An arginine on a β-strand, near a tyrosine and a phenylalanine in loops, marks this site on a flagellar brake protein from Priestia. The binder is a 113-residue nanobody. All structures and effects here are computed, coming from comparisons of predicted complexes with no measurement behind them.

Target, possibly a single domain of the protein: MIKAGMRLTLESGHRESTLQQTYRCKVVEFTEDVIYISYPLNEETQRSAFLLKGTKLLATFIGYNQNVYTFPTEVTGREIKGMPVVKLFYPGDKKLKSIQRRNFSVCRLQ

Starting nanobody: DVQLVESGGGLVQPGGSLRLSCAASESIIGLVMMAWYRQGPGEQRELVAVIFRDGETLYADSVKGRFTISRDNAKNMVYLLMSNLRPEDTAVYYCNRGADGPWGQGTQVTVSS

Predicted starting complex, target first:
Amino acid sequence: MIKAGMRLTLESGHRESTLQQTYRCKVVEFTEDVIYISYPLNEETQRSAFLLKGTKLLATFIGYNQNVYTFPTEVTGREIKGMPVVKLFYPGDKKLKSIQRRNFSVCRLQ
Amino acid sequence: DVQLVESGGGLVQPGGSLRLSCAASESIIGLVMMAWYRQGPGEQRELVAVIFRDGETLYADSVKGRFTISRDNAKNMVYLLMSNLRPEDTAVYYCNRGADGPWGQGTQVTVSS
């Protein structure tokens, strides 16, 4: 389901969304139960995020079928894959949750 | 924005050592990472070493065990200690705050027998 080049949105877990931070990144590589991502950019500040090992996140991506999927994940480390990357735990396809998408695919010619 | 100036390069024999320095114009303590890159003749620029704000370091496989990245936050300096140098380490070395520019002029390291 996940492939290199896909965009991920990451959300850090504050129960009250006013303190929630959102990051964007790209999948650099996916092997087994590890997702390697480009160093996340904080969407508010546009600066690289300093994410500690053990940070829990909610990842969101758009699948090839244009459905939106979310899954829980965790920062497990850092690595070099031609560039600095962050390692995320992939909990398996069974943990993907599809979100009903309200988008412009239903808005004809708008 | 942070200006970065590399120094310490030179000509060295195989097996030799050099320490490169990167002087920053501003405090580096808050930066997520600092990195060294290199570009050999006719090659693309490649990531060599990274040091993160929490002190963790990472190295390209080609330099593991031979190179050591470090930083001195009080002096706004980042270092690359290169040991057991090989001809294939010949390159212009650049420091950077991550994967993107701006890039400095770099410092030339030449390893020649």

Numbering runs sequentially along each chain and follows no antibody scheme. The arginine is target R78, which forms salt bridges with D54 and E56 of the nanobody's CDR2. Each candidate mutates the nanobody and is compared with the parent sequence, the best design up to that point.

F52Y+D54F+L58G, all in CDR2, is predicted to bind far worse. In the parent, F52 lies against target Y39 and R78, D54 meets target F50 as well as R78, and L58 covers target R78, E79 and I80. The candidate adds a hydroxyl, removes a charge and deletes the leucine side chain. It has no reliable placement on the target, and the effects cannot be separated.

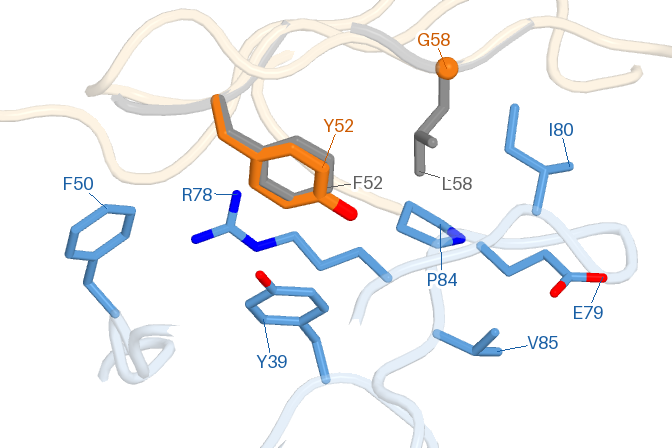
F52Y and L58G near target Y39, R78, E79 and I80, with the candidate laid onto the parent's pose; old side chains are gray, new ones orange and target residues blue. Each close-up shows one of several predicted models, with close polar atoms joined by dashes; the text counts only contacts that most of the models share.

With A99Q in CDR3, the modelled interface improves. The alanine only grazes target P84, whereas the glutamine hydrogen-bonds to target S48. A longer polar side chain apparently reaches a partner that a methyl group cannot. A99Q joins the parent sequence.

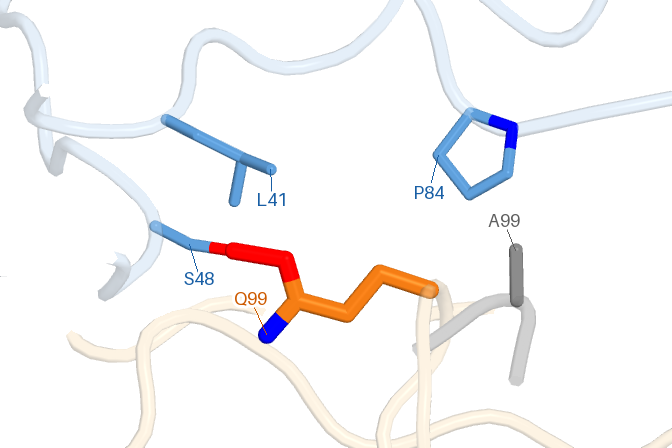
A99Q with target L41, S48 and P84.

F52W+D54T+Y59P is predicted to destabilize the complex severely, and the binding mode becomes uncertain. Tryptophan puts a larger ring where F52 meets target Y39 and R78, and threonine cannot keep D54's salt bridge. Y59 hardly reaches target I80, but a proline there could distort the CDR2 backbone. Any of these might be responsible.

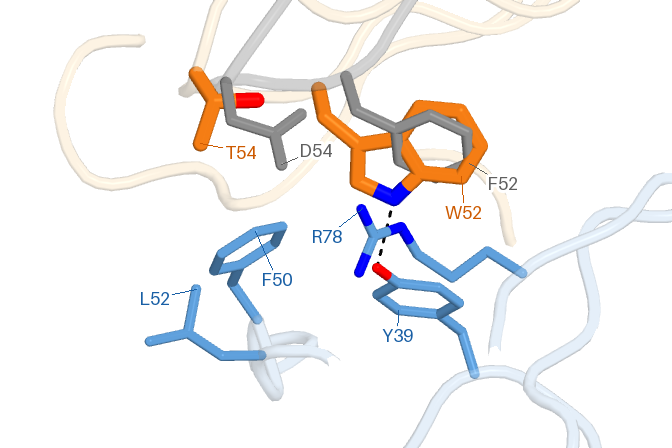
F52W and D54T with target Y39, F50, L52 and R78.

For R53K+D54S+L58M, the modelled interface deteriorates sharply. Lysine keeps the charge of R53, which rests against target F50, and methionine keeps the hydrophobic character of L58. Serine gives up the charge that pairs D54 with target R78, making it a plausible culprit, but no dependable pose emerges to check this against.

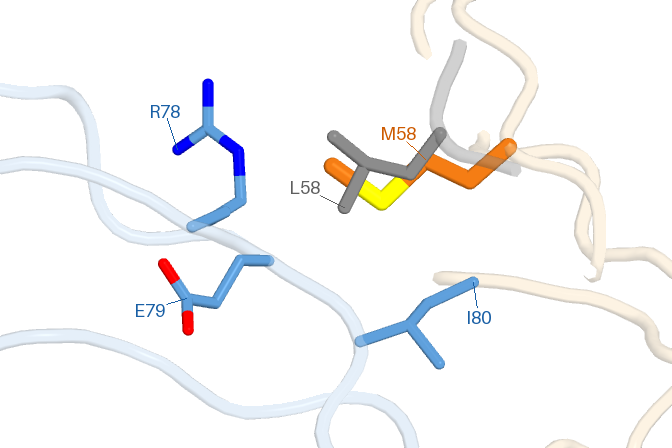
L58M with target R78, E79 and I80.

V50I in CDR2 is predicted to bind worse. The valine contacts target I80, and the isoleucine keeps that contact while also reaching target P84. The added contact does not explain the decline, though the extra carbon may crowd a spot that valine already fills.

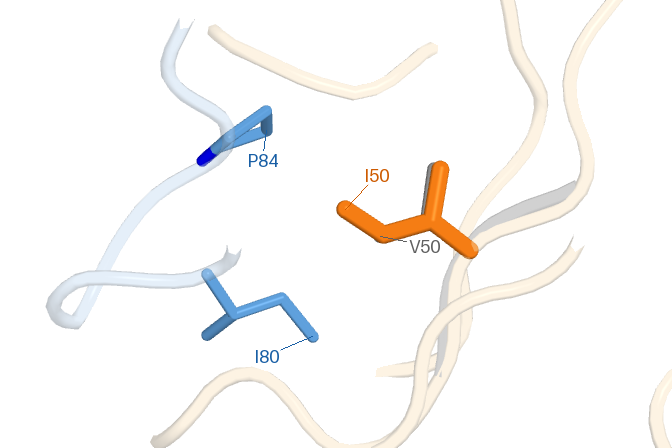
V50I with target I80 and P84.

L58H is predicted to destabilize the complex greatly, leaving the nanobody without a well-defined position. Leucine lies along the target strand from R78 through E79 to I80. A flat, polar imidazole is probably a poor substitute against I80 and the aliphatic parts of its charged neighbours.

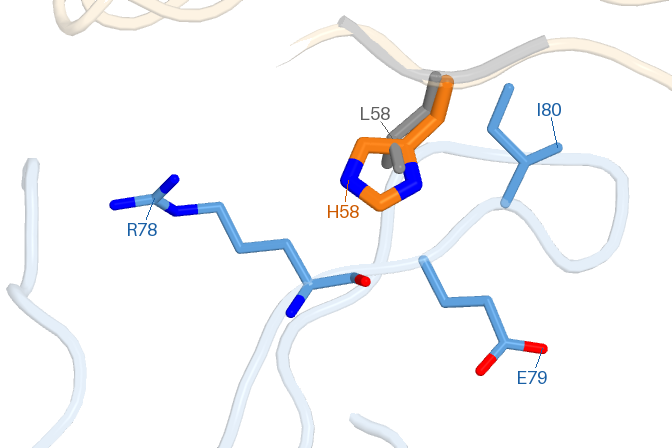
L58H with target R78, E79 and I80.

Under F52N, the modelled interface deteriorates badly and no credible pose remains. Phenylalanine offers a broad face to target Y39 and R78, the kind of surface that aromatic rings and guanidinium groups both favor. A small amide presumably cannot replace it.

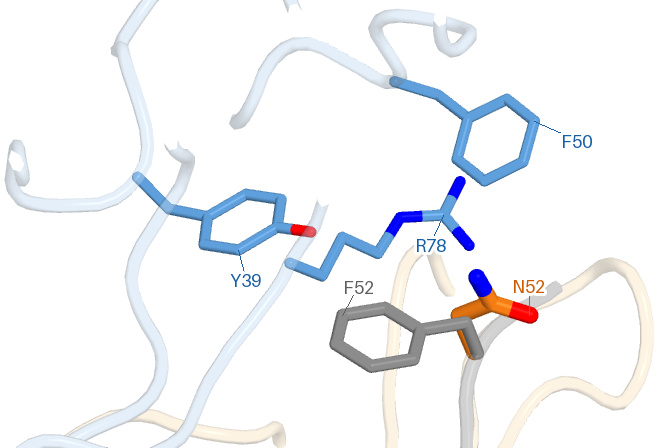
F52N near target Y39, F50 and R78, with the candidate laid onto the parent's pose.

D54Q is predicted to bind much worse. The aspartate touches target F50 and pairs with target R78, while the longer, neutral glutamine yields no trustworthy docking. The nanobody still has E56, so that acid alone seems unable to make up for the change.

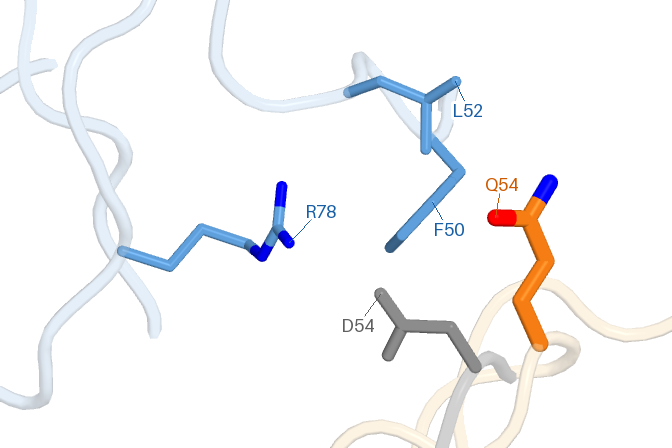
D54Q with target F50, L52 and R78.

G98T in CDR3 is predicted to destabilize the complex by a wide margin. The glycine only brushes target P84, so its contacts do not account for the uncertain pose that follows. A β-branched residue might disturb the shape of this short loop.

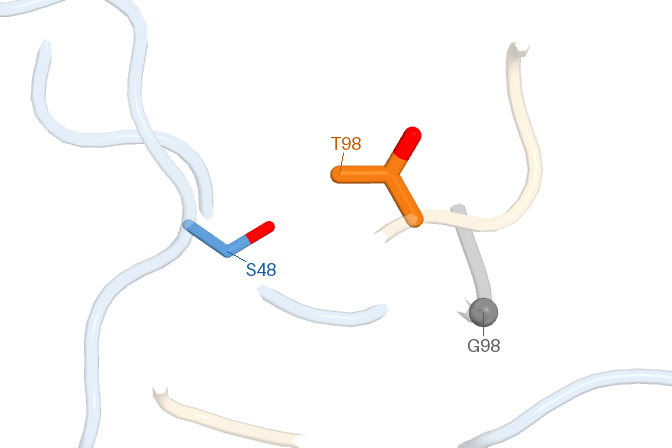
G98T with target S48.

The modelled interface improves with G55D+G98D+D100E. Neither position 55 in CDR2 nor position 100 in CDR3 has a persistent target contact, before or after. Position 98 trades a faint touch on target P84 for one on target S48, so it evidently need not be glycine. The added negative charge may suit a site containing target R47 and R78, but no new salt bridge appears at these positions and no single mutation can be credited. All three enter the parent sequence.

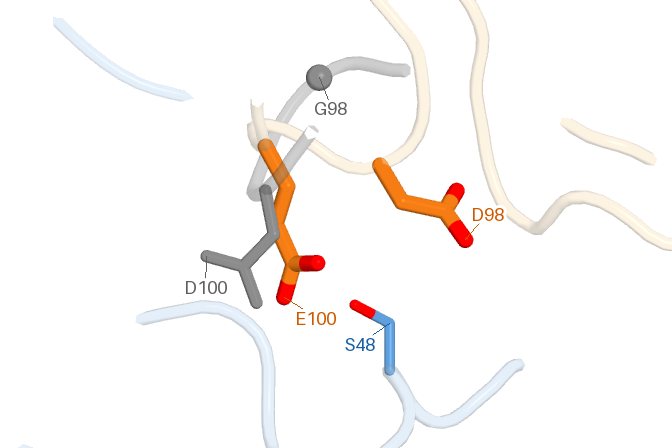
G98D and D100E with target S48, the old binder laid onto the new pose.

V32I in CDR1 is predicted to bind far worse. Valine nestles among target Y39, S48, A49 and F50, and isoleucine keeps these contacts except for A49. That a larger side chain loses a neighbour suggests a snug recess, in which it cannot sit as deeply.

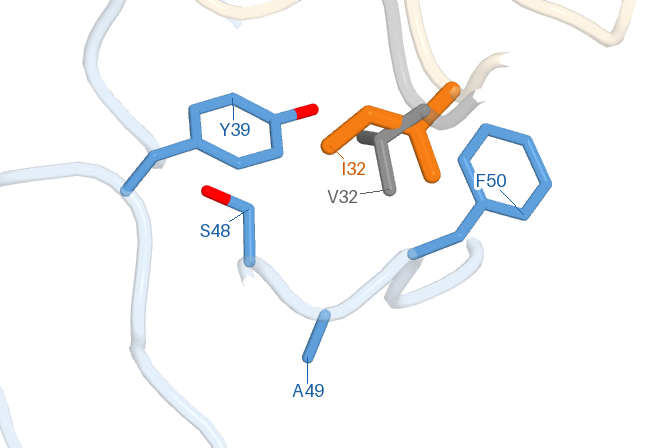
V32I with target Y39, S48, A49 and F50.

F52L makes the modelled interface deteriorate steeply, with no settled placement of the nanobody. Leucine is hydrophobic but lacks the ring that lies against target Y39 and R78. Taken with F52N, this suggests that the position needs a flat aromatic surface.

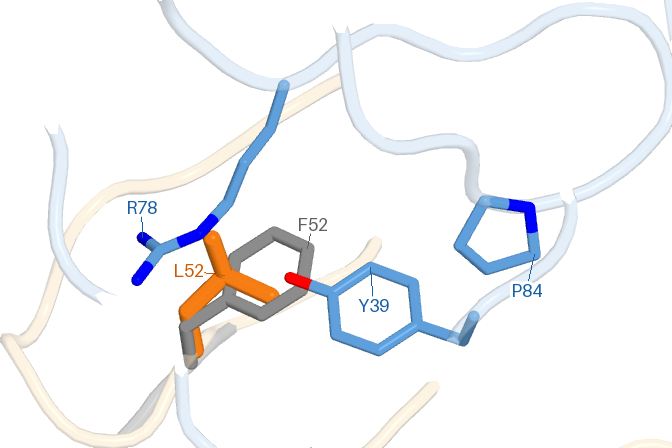
F52L near target Y39, R78 and P84, with the candidate laid onto the parent's pose.

L31A in CDR1 is predicted to stabilize the complex. Neither residue makes lasting contact with the target, so the contacts offer no explanation. An indirect effect on the loop that presents the nanobody's V32 and M33 is possible. The parent sequence takes on L31A.

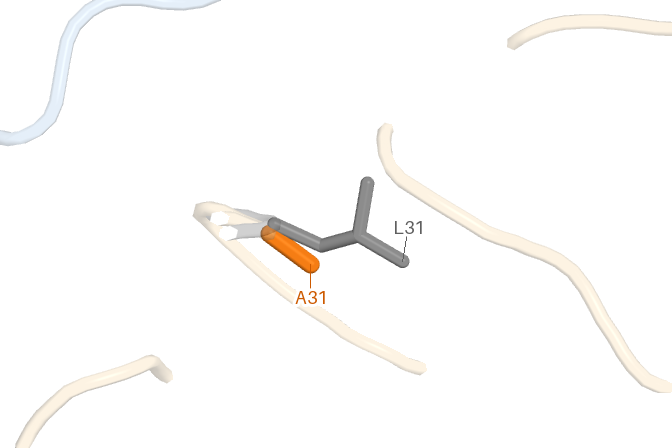
L31A, with no target residue close enough to be drawn.

F52L+D54V+Y59I is predicted to bind much worse. The nanobody's new L52 keeps target Y39 but exchanges target R78 for F50. V54 still touches target F50 and has no salt bridge, while I59, like the tyrosine, only skims target I80. The unmutated R53 also loses its contact with target F50. Weaker engagement of R78 is a likely cause, in line with the single mutations at 52 and 54.

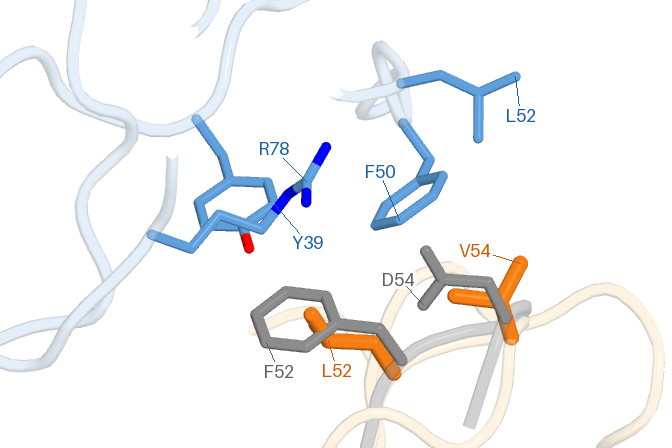
F52L and D54V with target Y39, F50, L52 and R78.

With D54E, the modelled interface deteriorates. Glutamate retains the contact with target F50 and the salt bridge to target R78, and additionally reaches target L52. The contacts alone do not explain the loss, but the longer side chain may pair less neatly. The decline is milder than that of D54Q against its own parent, suggesting that charge matters most and length matters too.

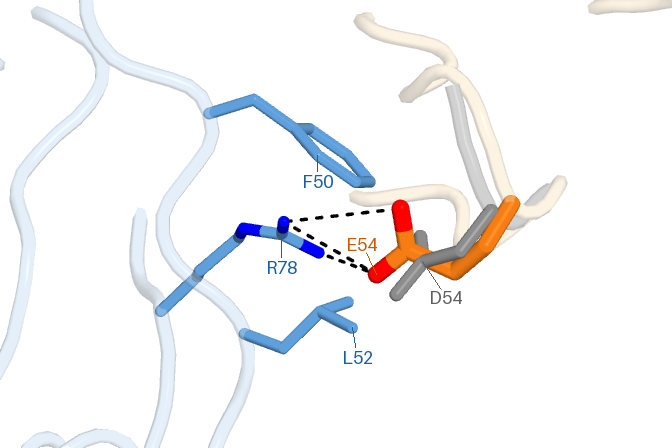
D54E with target F50, L52 and R78.

F52N+R53V+L58F is predicted to destabilize the complex heavily, and its binding mode is unresolved. It removes the ring facing target Y39 and R78, shortens the side chain resting on target F50, and puts a bulkier one along target R78 to I80. F52N has a similarly large effect alone, so little can be concluded about the other two mutations.

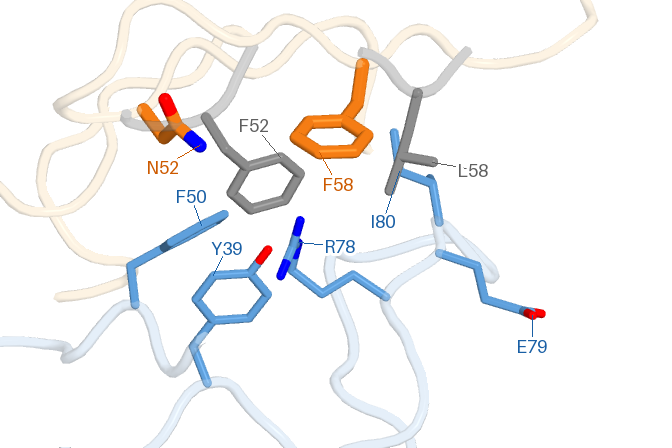
L58F and F52N with target Y39, F50, R78, E79 and I80.

V32A+F52Y+R53L is predicted to bind worse. A32 keeps target S48 and F50 but loses Y39 and A49. Y52 preserves the contacts with target Y39 and R78, L53 still meets target F50, and the nanobody's D98 settles more firmly against target S48. An underfilled recess at position 32 is a reasonable but unisolated explanation. The milder decline than with F52N or F52L fits a preference for an aromatic ring at 52.

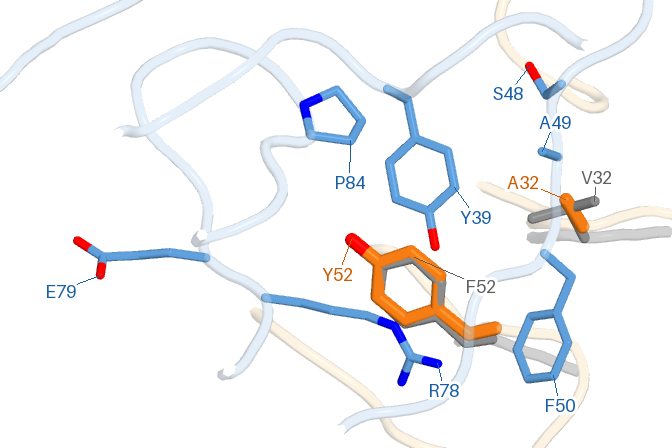
V32A and F52Y with target Y39, S48, A49, F50 and R78.

The best design overall carries L31A+G55D+G98D+A99Q+D100E. It is predicted to bind far better than the starting nanobody, with a confidently modelled interface.

Final nanobody: DVQLVESGGGLVQPGGSLRLSCAASESIIGAVMMAWYRQGPGEQRELVAVIFRDDETLYADSVKGRFTISRDNAKNMVYLLMSNLRPEDTAVYYCNRDQEGPWGQGTQVTVSS

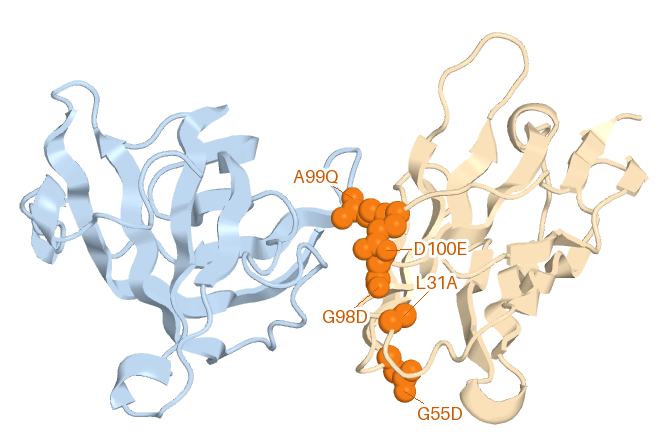
The whole final complex, with the target pale blue, the nanobody pale orange and the side chains that differ from the start as orange spheres.

The original CDR1, CDR2 and framework contacts all persist in this model. Q99 now lies against target P84, and its earlier hydrogen bond to target S48 is no longer seen. The starting model's close approach between two positive charges, nanobody R97 and target R47, is also absent.

The predictions favor a binder that surrounds target R78 with an aromatic ring at 52, a short acid at 54 and a leucine at 58 that extends to target I80. They favor valine at 32, among target Y39, S48, A49 and F50, and valine at 50, against target I80. Binder R53 also meets target F50, though it is never mutated alone. Binder E56 pairs with target R78, M33 covers target Y39 and P84, and framework L47 covers target I80, M83 and P84, all three without being tested.

The predicted gains lie around the edge of this core: alanine at 31, glutamine at 99 and, as a group, acidic residues at 55, 98 and 100. The predictions disfavor enlarging either valine, removing the ring at 52, neutralizing or lengthening the acid at 54, and placing histidine at 58 or threonine at 98.